# Fitting a minibinder to an HxlR family regulator

A proline sits in a loop between two strands of the target, an HxlR family transcriptional regulator from Flavobacterium noncentrifugens. Hydrophobic side chains lie along that loop and its strands, and neighboring helices complete the site.

Target sequence: MESGYLCNMTETKETAPISKAECSGNLRNVIDALYVLNGKWKLPIVLSLVQAPKRFNEIMKDVAGISPKILAQELKHLEQNELVVRKVFATTPVSIIYEASPYSETLKDVLRTLSEWGAGHRKKITGH

Starting minibinder, 78 residues: SERVRVNEELIDALTRLIMDYLGLDDEELAELYRRSMREGLEGVETREGVEEIMRRYIDVLGDYLLDEVIAILRRFAQ

Backbone model:
Amino acid sequence: MESGYLCNMTETKETAPISKAECSGNLRNVIDALYVLNGKWKLPIVLSLVQAPKRFNEIMKDVAGISPKILAQELKHLEQNELVVRKVFATTPVSIIYEASPYSETLKDVLRTLSEWGAGHRKKITGH
Amino acid sequence: SERVRVNEELIDALTRLIMDYLGLDDEELAELYRRSMREGLEGVETREGVEEIMRRYIDVLGDYLLDEVIAILRRFAQ
Repeated sequence: MESGYLCNMTETKETAPISKAECSGNLRNVIDALYVLNGKWKLPIVLSLVQAPKRFNEIMKDVAGISPKILAQELKHLEQNELVVRKVFATTPVSIIYEASPYSETLKDVLRTLSEWGAGHRKKITGH
Repeated sequence: SERVRVNEELIDALTRLIMDYLGLDDEELAELYRRSMREGLEGVETREGVEEIMRRYIDVLGDYLLDEVIAILRRFAQ
């Protein structure tokens, strides 16, 4: 049956299968989230800035192994998606401080759930 | 050489270096950096003087940027 190809992301018991249109919509939403969050660096950068506002080099120290070029690219992307705010102070020299945005608060439950799943997955695969 | 030409071309080169390092291309921010650089380099005529001013930016931005500053200053030596 065509509905037998549905995603089972929300199925917990003998409920009706998710429609093909609803499953496609759920997949599109997950892909949109991954577009913003995927890669090695975006989530570590956000988590660093949730701790405190930071200068560029302070973020680099928190996110071990990132290069300046990659950090600059990732900060630009995170800023475009309103997860990071850049504040510029007209001092000598000019001072730039990065902060996690208020909008980034909407990621709190996502990150918690992802962390819980990751810990469970690691335990399943490695026994630790 | 200890002497360098501190002119608008040098100020532009140093500003561009910082902007590229930070991945910034905003013209208003570029003007802010140029003004800051011009003020900081006022009256400076030596490579050592320019390096001393640029160390303030390096302390903010990262230690290895100094090599790039030195490379730029060679183009403006007298």

The structures and binding effects here are model predictions, and experiments might show something different. Each round applies script-chosen substitutions to the binder that is currently the running best.

## Helix 3 and the target's helices

Round 1 tries M37L+V60D. The binder's Met37 has no steady target contact, while Val60 makes a backbone hydrogen bond to target Asn57. The modelled interaction gets stronger, and both substitutions are kept. Asp60 bonds to Asn57 backbone to backbone and adds packing and a salt bridge with target Arg55. Since Leu37 makes no lasting contact, the new charge pair is the likelier cause.

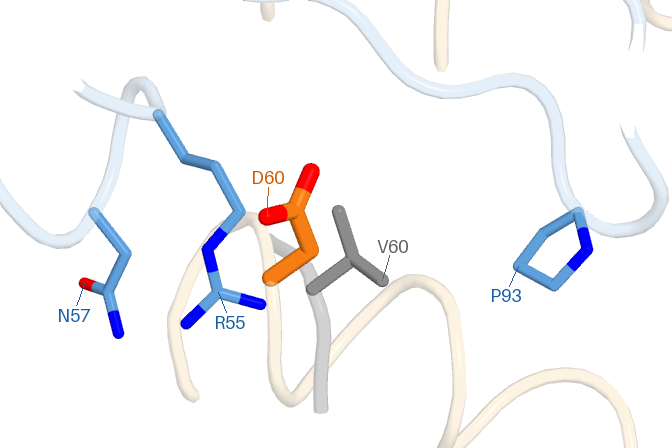
V60D beside target Arg55, Asn57 and Pro93, with the old side chain gray, the new one orange and target residues blue. In every panel, a dashed line is a polar contact in that particular model; a bond that most other predictions lack is treated as absent in the text.

In round 2, Y21V+D60Q+Y64E replaces that aspartate and two tyrosines: Tyr21 lies against target Phe56 and Pro68, and Tyr64 against Pro68. Predicted binding is about the same, so the running best stands. Val21 only grazes the target, Glu64 still meets Pro68, and Gln60 trades the salt bridge for a hydrogen bond to the target's Val94 backbone. Losses and gains may cancel.

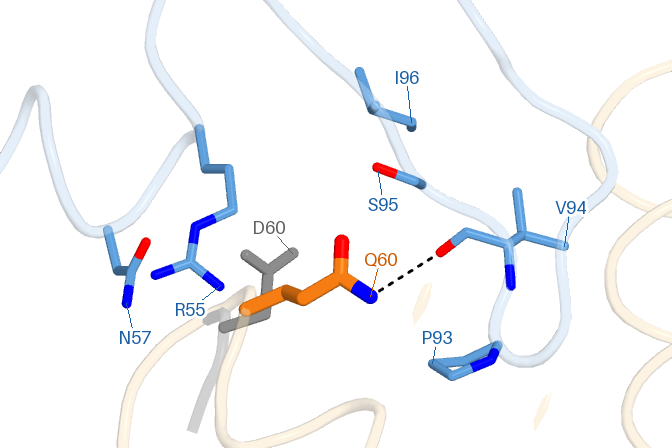
D60Q with target Arg55, Asn57 and Val94.

Round 3 brings G23D+D60E+L61H. Besides Asp60, it changes two light contacts, Gly23 near target Ala72 and Lys76, and Leu61 near target Phe56, Asn57 and Met60. Predicted binding is weaker. Asp23 pairs with Lys76, but Glu60 has no steady contact and His61 only brushes Asn57. In this combination, losing the contacts at position 60 may outweigh the new salt bridge.

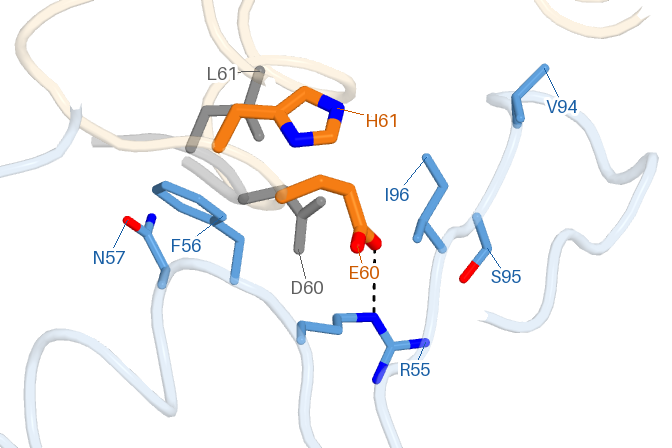
D60E+L61H with target Arg55, Phe56 and Asn57.

## The proline loop and the Phe56 surface

Round 4, L32A+Y57W, alters Leu32, which rests on target Ala90, and Tyr57, which rests on the target's loop proline, Pro93. The modelled interaction gets much weaker. Trp57 still covers Pro93, while Ala32 just skims target Val94. Lost hydrophobic packing at 32 is a plausible cause, though the larger ring at 57 could contribute.

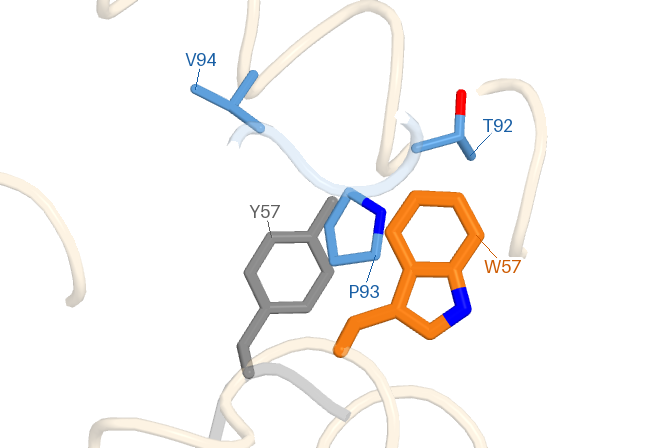
Y57W with target Thr92, Pro93 and Val94.

Round 5 tests Y21V+R47L+V50A. Tyr21 lies on target Phe56 and Pro68, whereas the binder's Arg47 and Val50 have no stable contacts across the interface. Predicted binding is stronger, and all three substitutions carry forward. Val21 touches only lightly, Leu47 and Ala50 gain no contacts, and binder Leu22 loses its packing on Phe56. The contacts do not explain this gain.

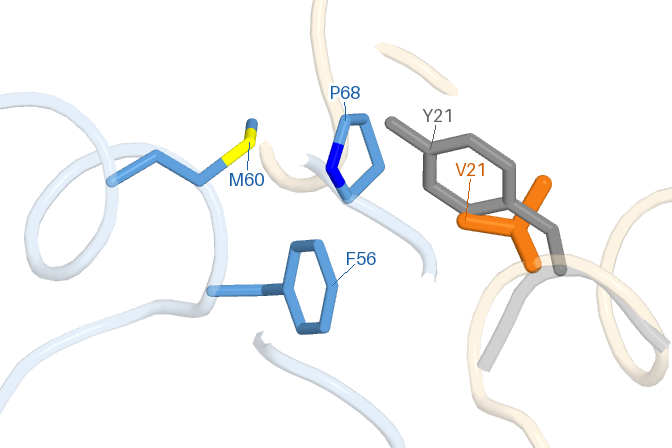
Y21V with target Phe56, Met60 and Pro68.

In round 6, L22I+E39A+L61V, the outgoing Leu22 sits against target Ile96, Leu61 against target Phe56, and Glu39 grazes target Thr92. The result is weaker predicted binding. Ile22 picks up Phe56 and a backbone hydrogen bond to target Arg86, but Val61 scarcely reaches Phe56 and Ala39 has no steady partner. Side chains that branch close to the backbone may fit here less well than leucine.

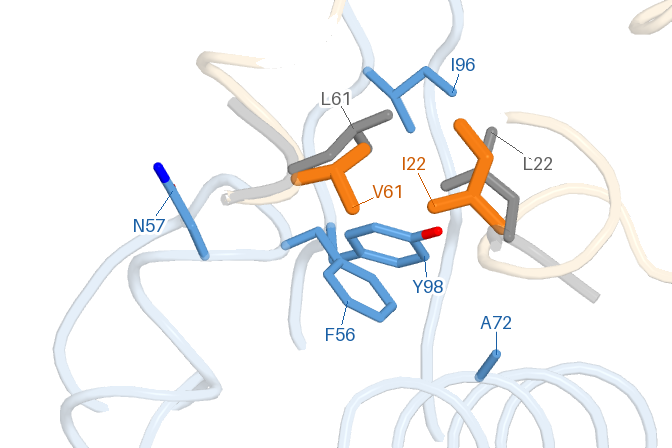
L22I+L61V with target Phe56, Asn57 and Ile96.

## Along the target's strands

Round 7 combines L24Q+Y33F+R56I+D60Q. Beforehand, Leu24 contacts target Arg86, Tyr33 covers target Val94 and Ile96, Arg56 meets target Pro93, and Asp60 pairs with target Arg55. The modelled interaction weakens. Phe33 and Ile56 preserve their packing, but Gln24 loses contact and Gln60 swaps the salt bridge for hydrogen bonds to the target backbone. D60Q also appeared in the neutral round 2, so it cannot simply be blamed alone.

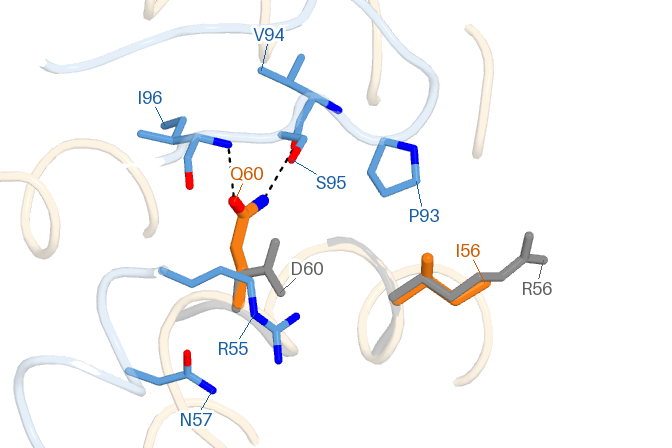
D60Q+R56I with target Arg55, Pro93, Val94 and Ile96.

Round 8, L24A+D60E+G62N, revisits Leu24 on target Arg86 and Asp60 on target Arg55, along with Gly62, which brushes target Asn57. Predicted binding is far weaker. Asn62 gains packing on target Phe56 and Pro68, yet Ala24 and Glu60 make only faint contact. Replacing a flexible glycine may reshape the binder's loop and pull position 60 from its partners.

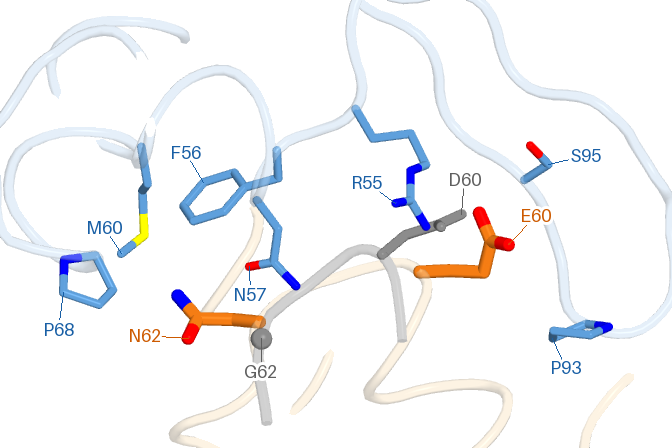
D60E+G62N with target Arg55, Phe56, Asn57 and Pro68.

Round 9 makes L32F+Y33M, where Leu32 lies against target Ala90 and Val94, and Tyr33 against target Val94 and Ile96. The modelled interaction becomes much weaker, and the binder cannot be placed reliably. Both new residues are hydrophobic, which suggests that this surface also demands a particular shape.

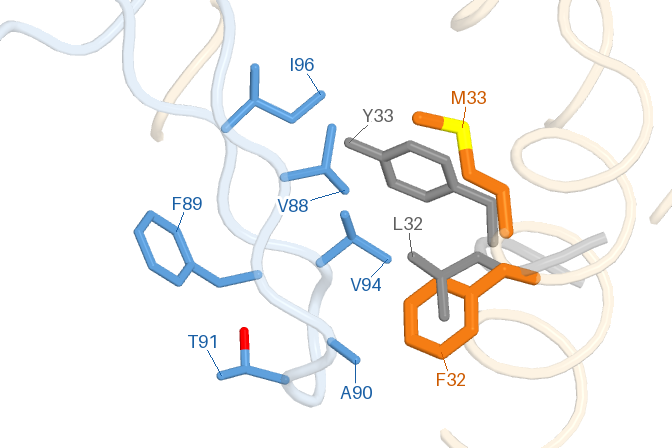
L32F+Y33M with target Val88, Ala90, Val94 and Ile96.

Round 10 applies G23D+L24R+L32I+D60E. Gly23 skims target Ala72 and Lys76, Leu24 meets target Arg86, Leu32 covers target Ala90 and Val94, and Asp60 pairs with target Arg55. Predicted binding is stronger, making this the running best.

Asp23 forms a salt bridge with Lys76, and although Arg24 has no steady contact, binder Asp26 now pairs with Arg86. Ile32 extends its packing to target Val88. Glu60 holds Arg55 and the Asn57 backbone while reaching target Pro93. Better charge matching and broader packing probably share the credit. G23D and D60E were also in round 3, so their value seems to depend on the accompanying substitutions.

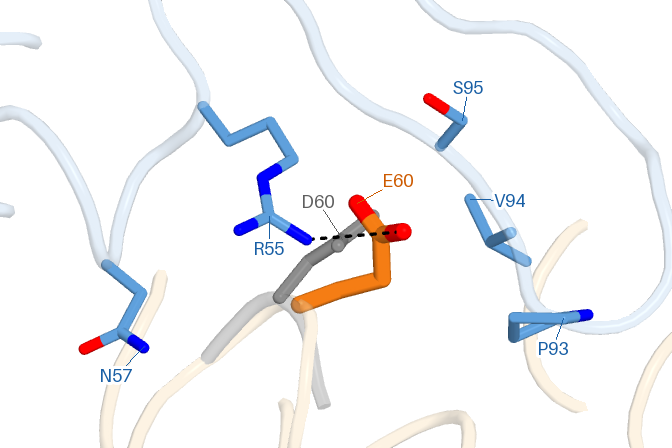
D60E with target Arg55, Asn57 and Pro93.

## Around Pro68 and Pro93

Round 11 is V21Y+I32Y+E60W+G62L. Val21 now rests on target Pro68, Ile32 on the patch around target Val88, and Glu60 on target Pro93 while pairing with Arg55. Gly62 lightly touches target Asn57 and Met60. Predicted binding is much weaker, with no dependable arrangement of the complex. Every replacement is larger and one removes a salt bridge, so crowding and lost charge pairing are both plausible.

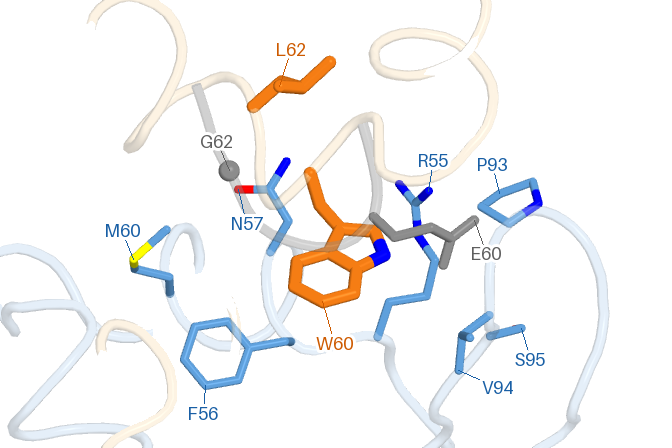
E60W+G62L laid onto the earlier design's pose, with target Arg55, Asn57 and Met60.

Round 12 tries D23I+Y57V+E60D+L61I. Asp23 and Glu60 pair with target Lys76 and Arg55, Tyr57 covers target Pro93, and Leu61 grazes the surface around target Phe56. The modelled interaction gets far weaker. Asp60 keeps its salt bridge, Val57 still meets Pro93 and Ile61 stays in light contact, but Ile23 loses Lys76 and binder Val21 no longer presses on target Pro68. The missing charge and the smaller residue at 57 are reasonable suspects.

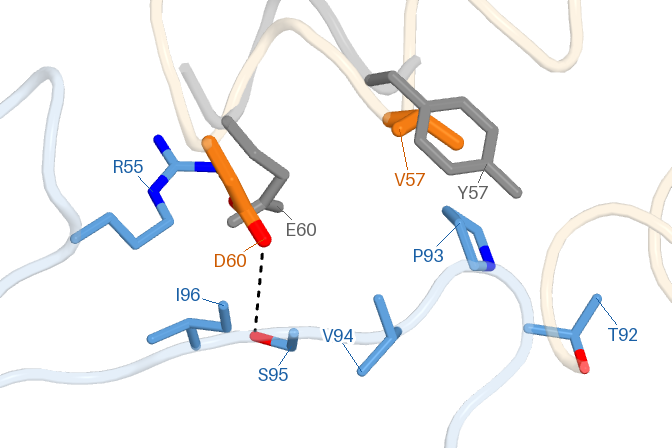
E60D+Y57V with target Arg55, Pro93 and Val94.

## The binder's acidic loop and the target's helices

In round 13, D26S+Y64H replaces Asp26, the partner of target Arg86, and Tyr64, which spans target Met60 and Pro68. Predicted binding weakens sharply. Ser26 hardly reaches Arg86, and His64 retains only Pro68. The binder's Asp23 and Asp25 form new salt bridges with target Arg86 and Lys76, respectively, but apparently cannot make up for the losses.

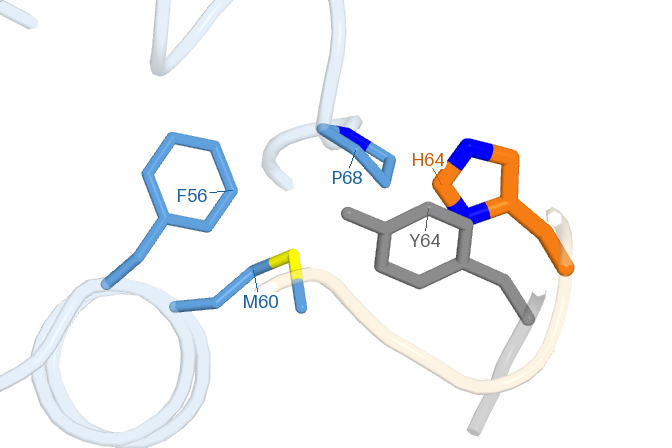
Y64H with target Phe56, Met60 and Pro68.

Round 14, D26S+L29A+E39T+Y64L, changes the same two residues, plus Leu29 on target Val88 and Ile96, and Glu39 at the edge of target Thr92. The modelled interaction is much weaker, and no trustworthy pose emerges. Removing a charge pair while shrinking two packing residues probably leaves too little to hold the binder in place.

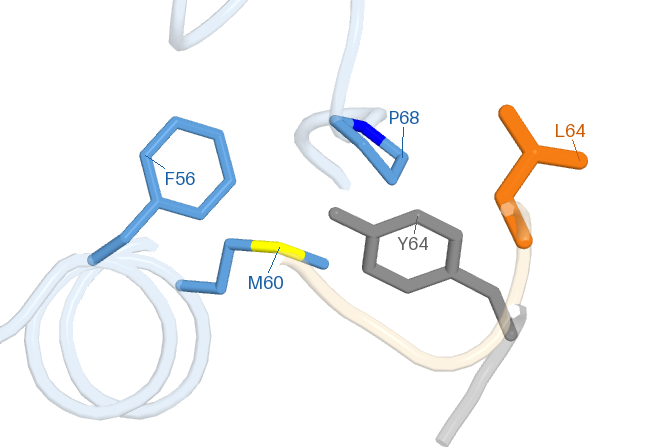
Y64L with target Phe56, Met60 and Pro68.

Round 15 introduces V21N+D26E+L61E. Val21 sits on target Pro68, Asp26 pairs with target Arg86, and Leu61 skims target Phe56, Asn57 and Met60. Predicted binding comes out weaker. Glu26 keeps its bridge and Glu61 gains one with target Lys61, but binder Glu60 loses its bridge to target Arg55 and Asn21 only brushes Pro68. Binder Arg24 pairs with target Glu79 while approaching the like-charged Arg86. The new charge pairs may come at the expense of existing contacts.

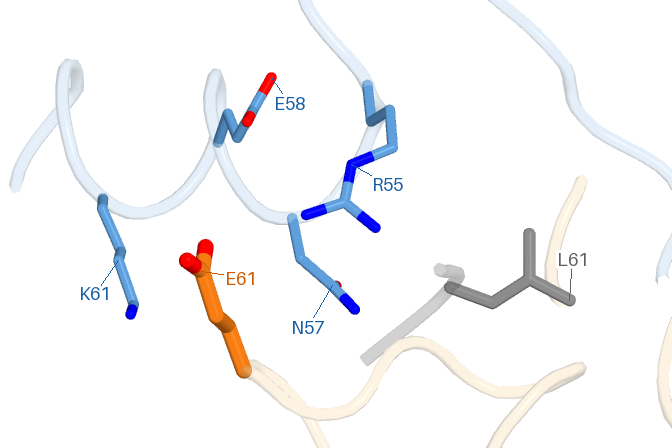
L61E with target Arg55, Asn57 and Lys61, the old binder laid onto the new pose.

Round 16 tests V21S+L22Q+D26M+Y57L, whose outgoing residues contact target Pro68, Phe56, Arg86 and Pro93, respectively. The modelled interaction gets far weaker, leaving the binder's position uncertain. Polar residues facing a hydrophobic surface, a lost acid and a lost ring could all contribute.

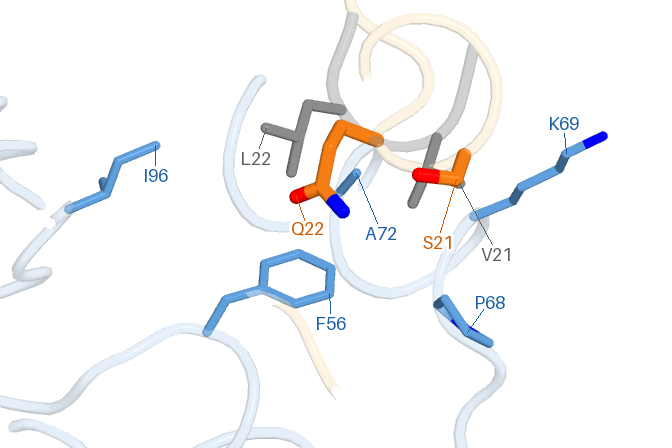
L22Q+V21S laid onto the earlier design's pose, with target Phe56, Pro68 and Ile96.

## What this target wants

The best design overall comes from round 10, and its predicted binding is far stronger than that of the start. It carries Y21V+G23D+L24R+L32I+M37L+R47L+V50A+V60E, and its interface is modelled with confidence.

Final sequence: SERVRVNEELIDALTRLIMDVLDRDDEELAEIYRRSLREGLEGVETLEGAEEIMRRYIDELGDYLLDEVIAILRRFAQ

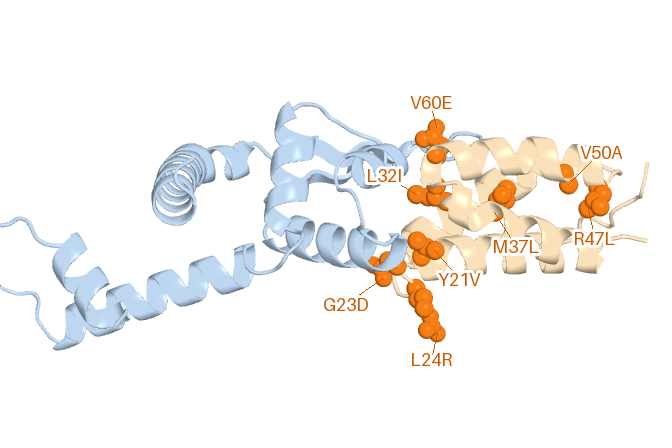
The final complex, with the target pale blue, the binder pale orange and side chains that differ from the start as orange spheres.

The predictions favor acidic residues at binder positions 23, 26 and 60, facing target Lys76, Arg86 and Arg55. Position 60 also bonds to the backbone of target Asn57. Aspartate or glutamate can serve there, though glutamate holds its salt bridge only in some combinations.

They also favor closely fitted hydrophobic packing. The binder's Leu29, Ile32 and Tyr33 cover target Val88, Ala90, Val94 and Ile96, while its Arg56 and Tyr57 rest on target Pro93. On the target's helices, Phe56, Met60 and Pro68 are met by binder Val21, Leu22 and Tyr64.

Because substitutions always came in groups, the warnings for individual positions are inferences. The predictions disfavor combinations that put alanine or an aromatic ring at binder position 32, replace Leu61 or Gly62, swap out Tyr57, or make positions 21 and 22 polar. An added salt bridge looks most useful when the existing contacts survive alongside it.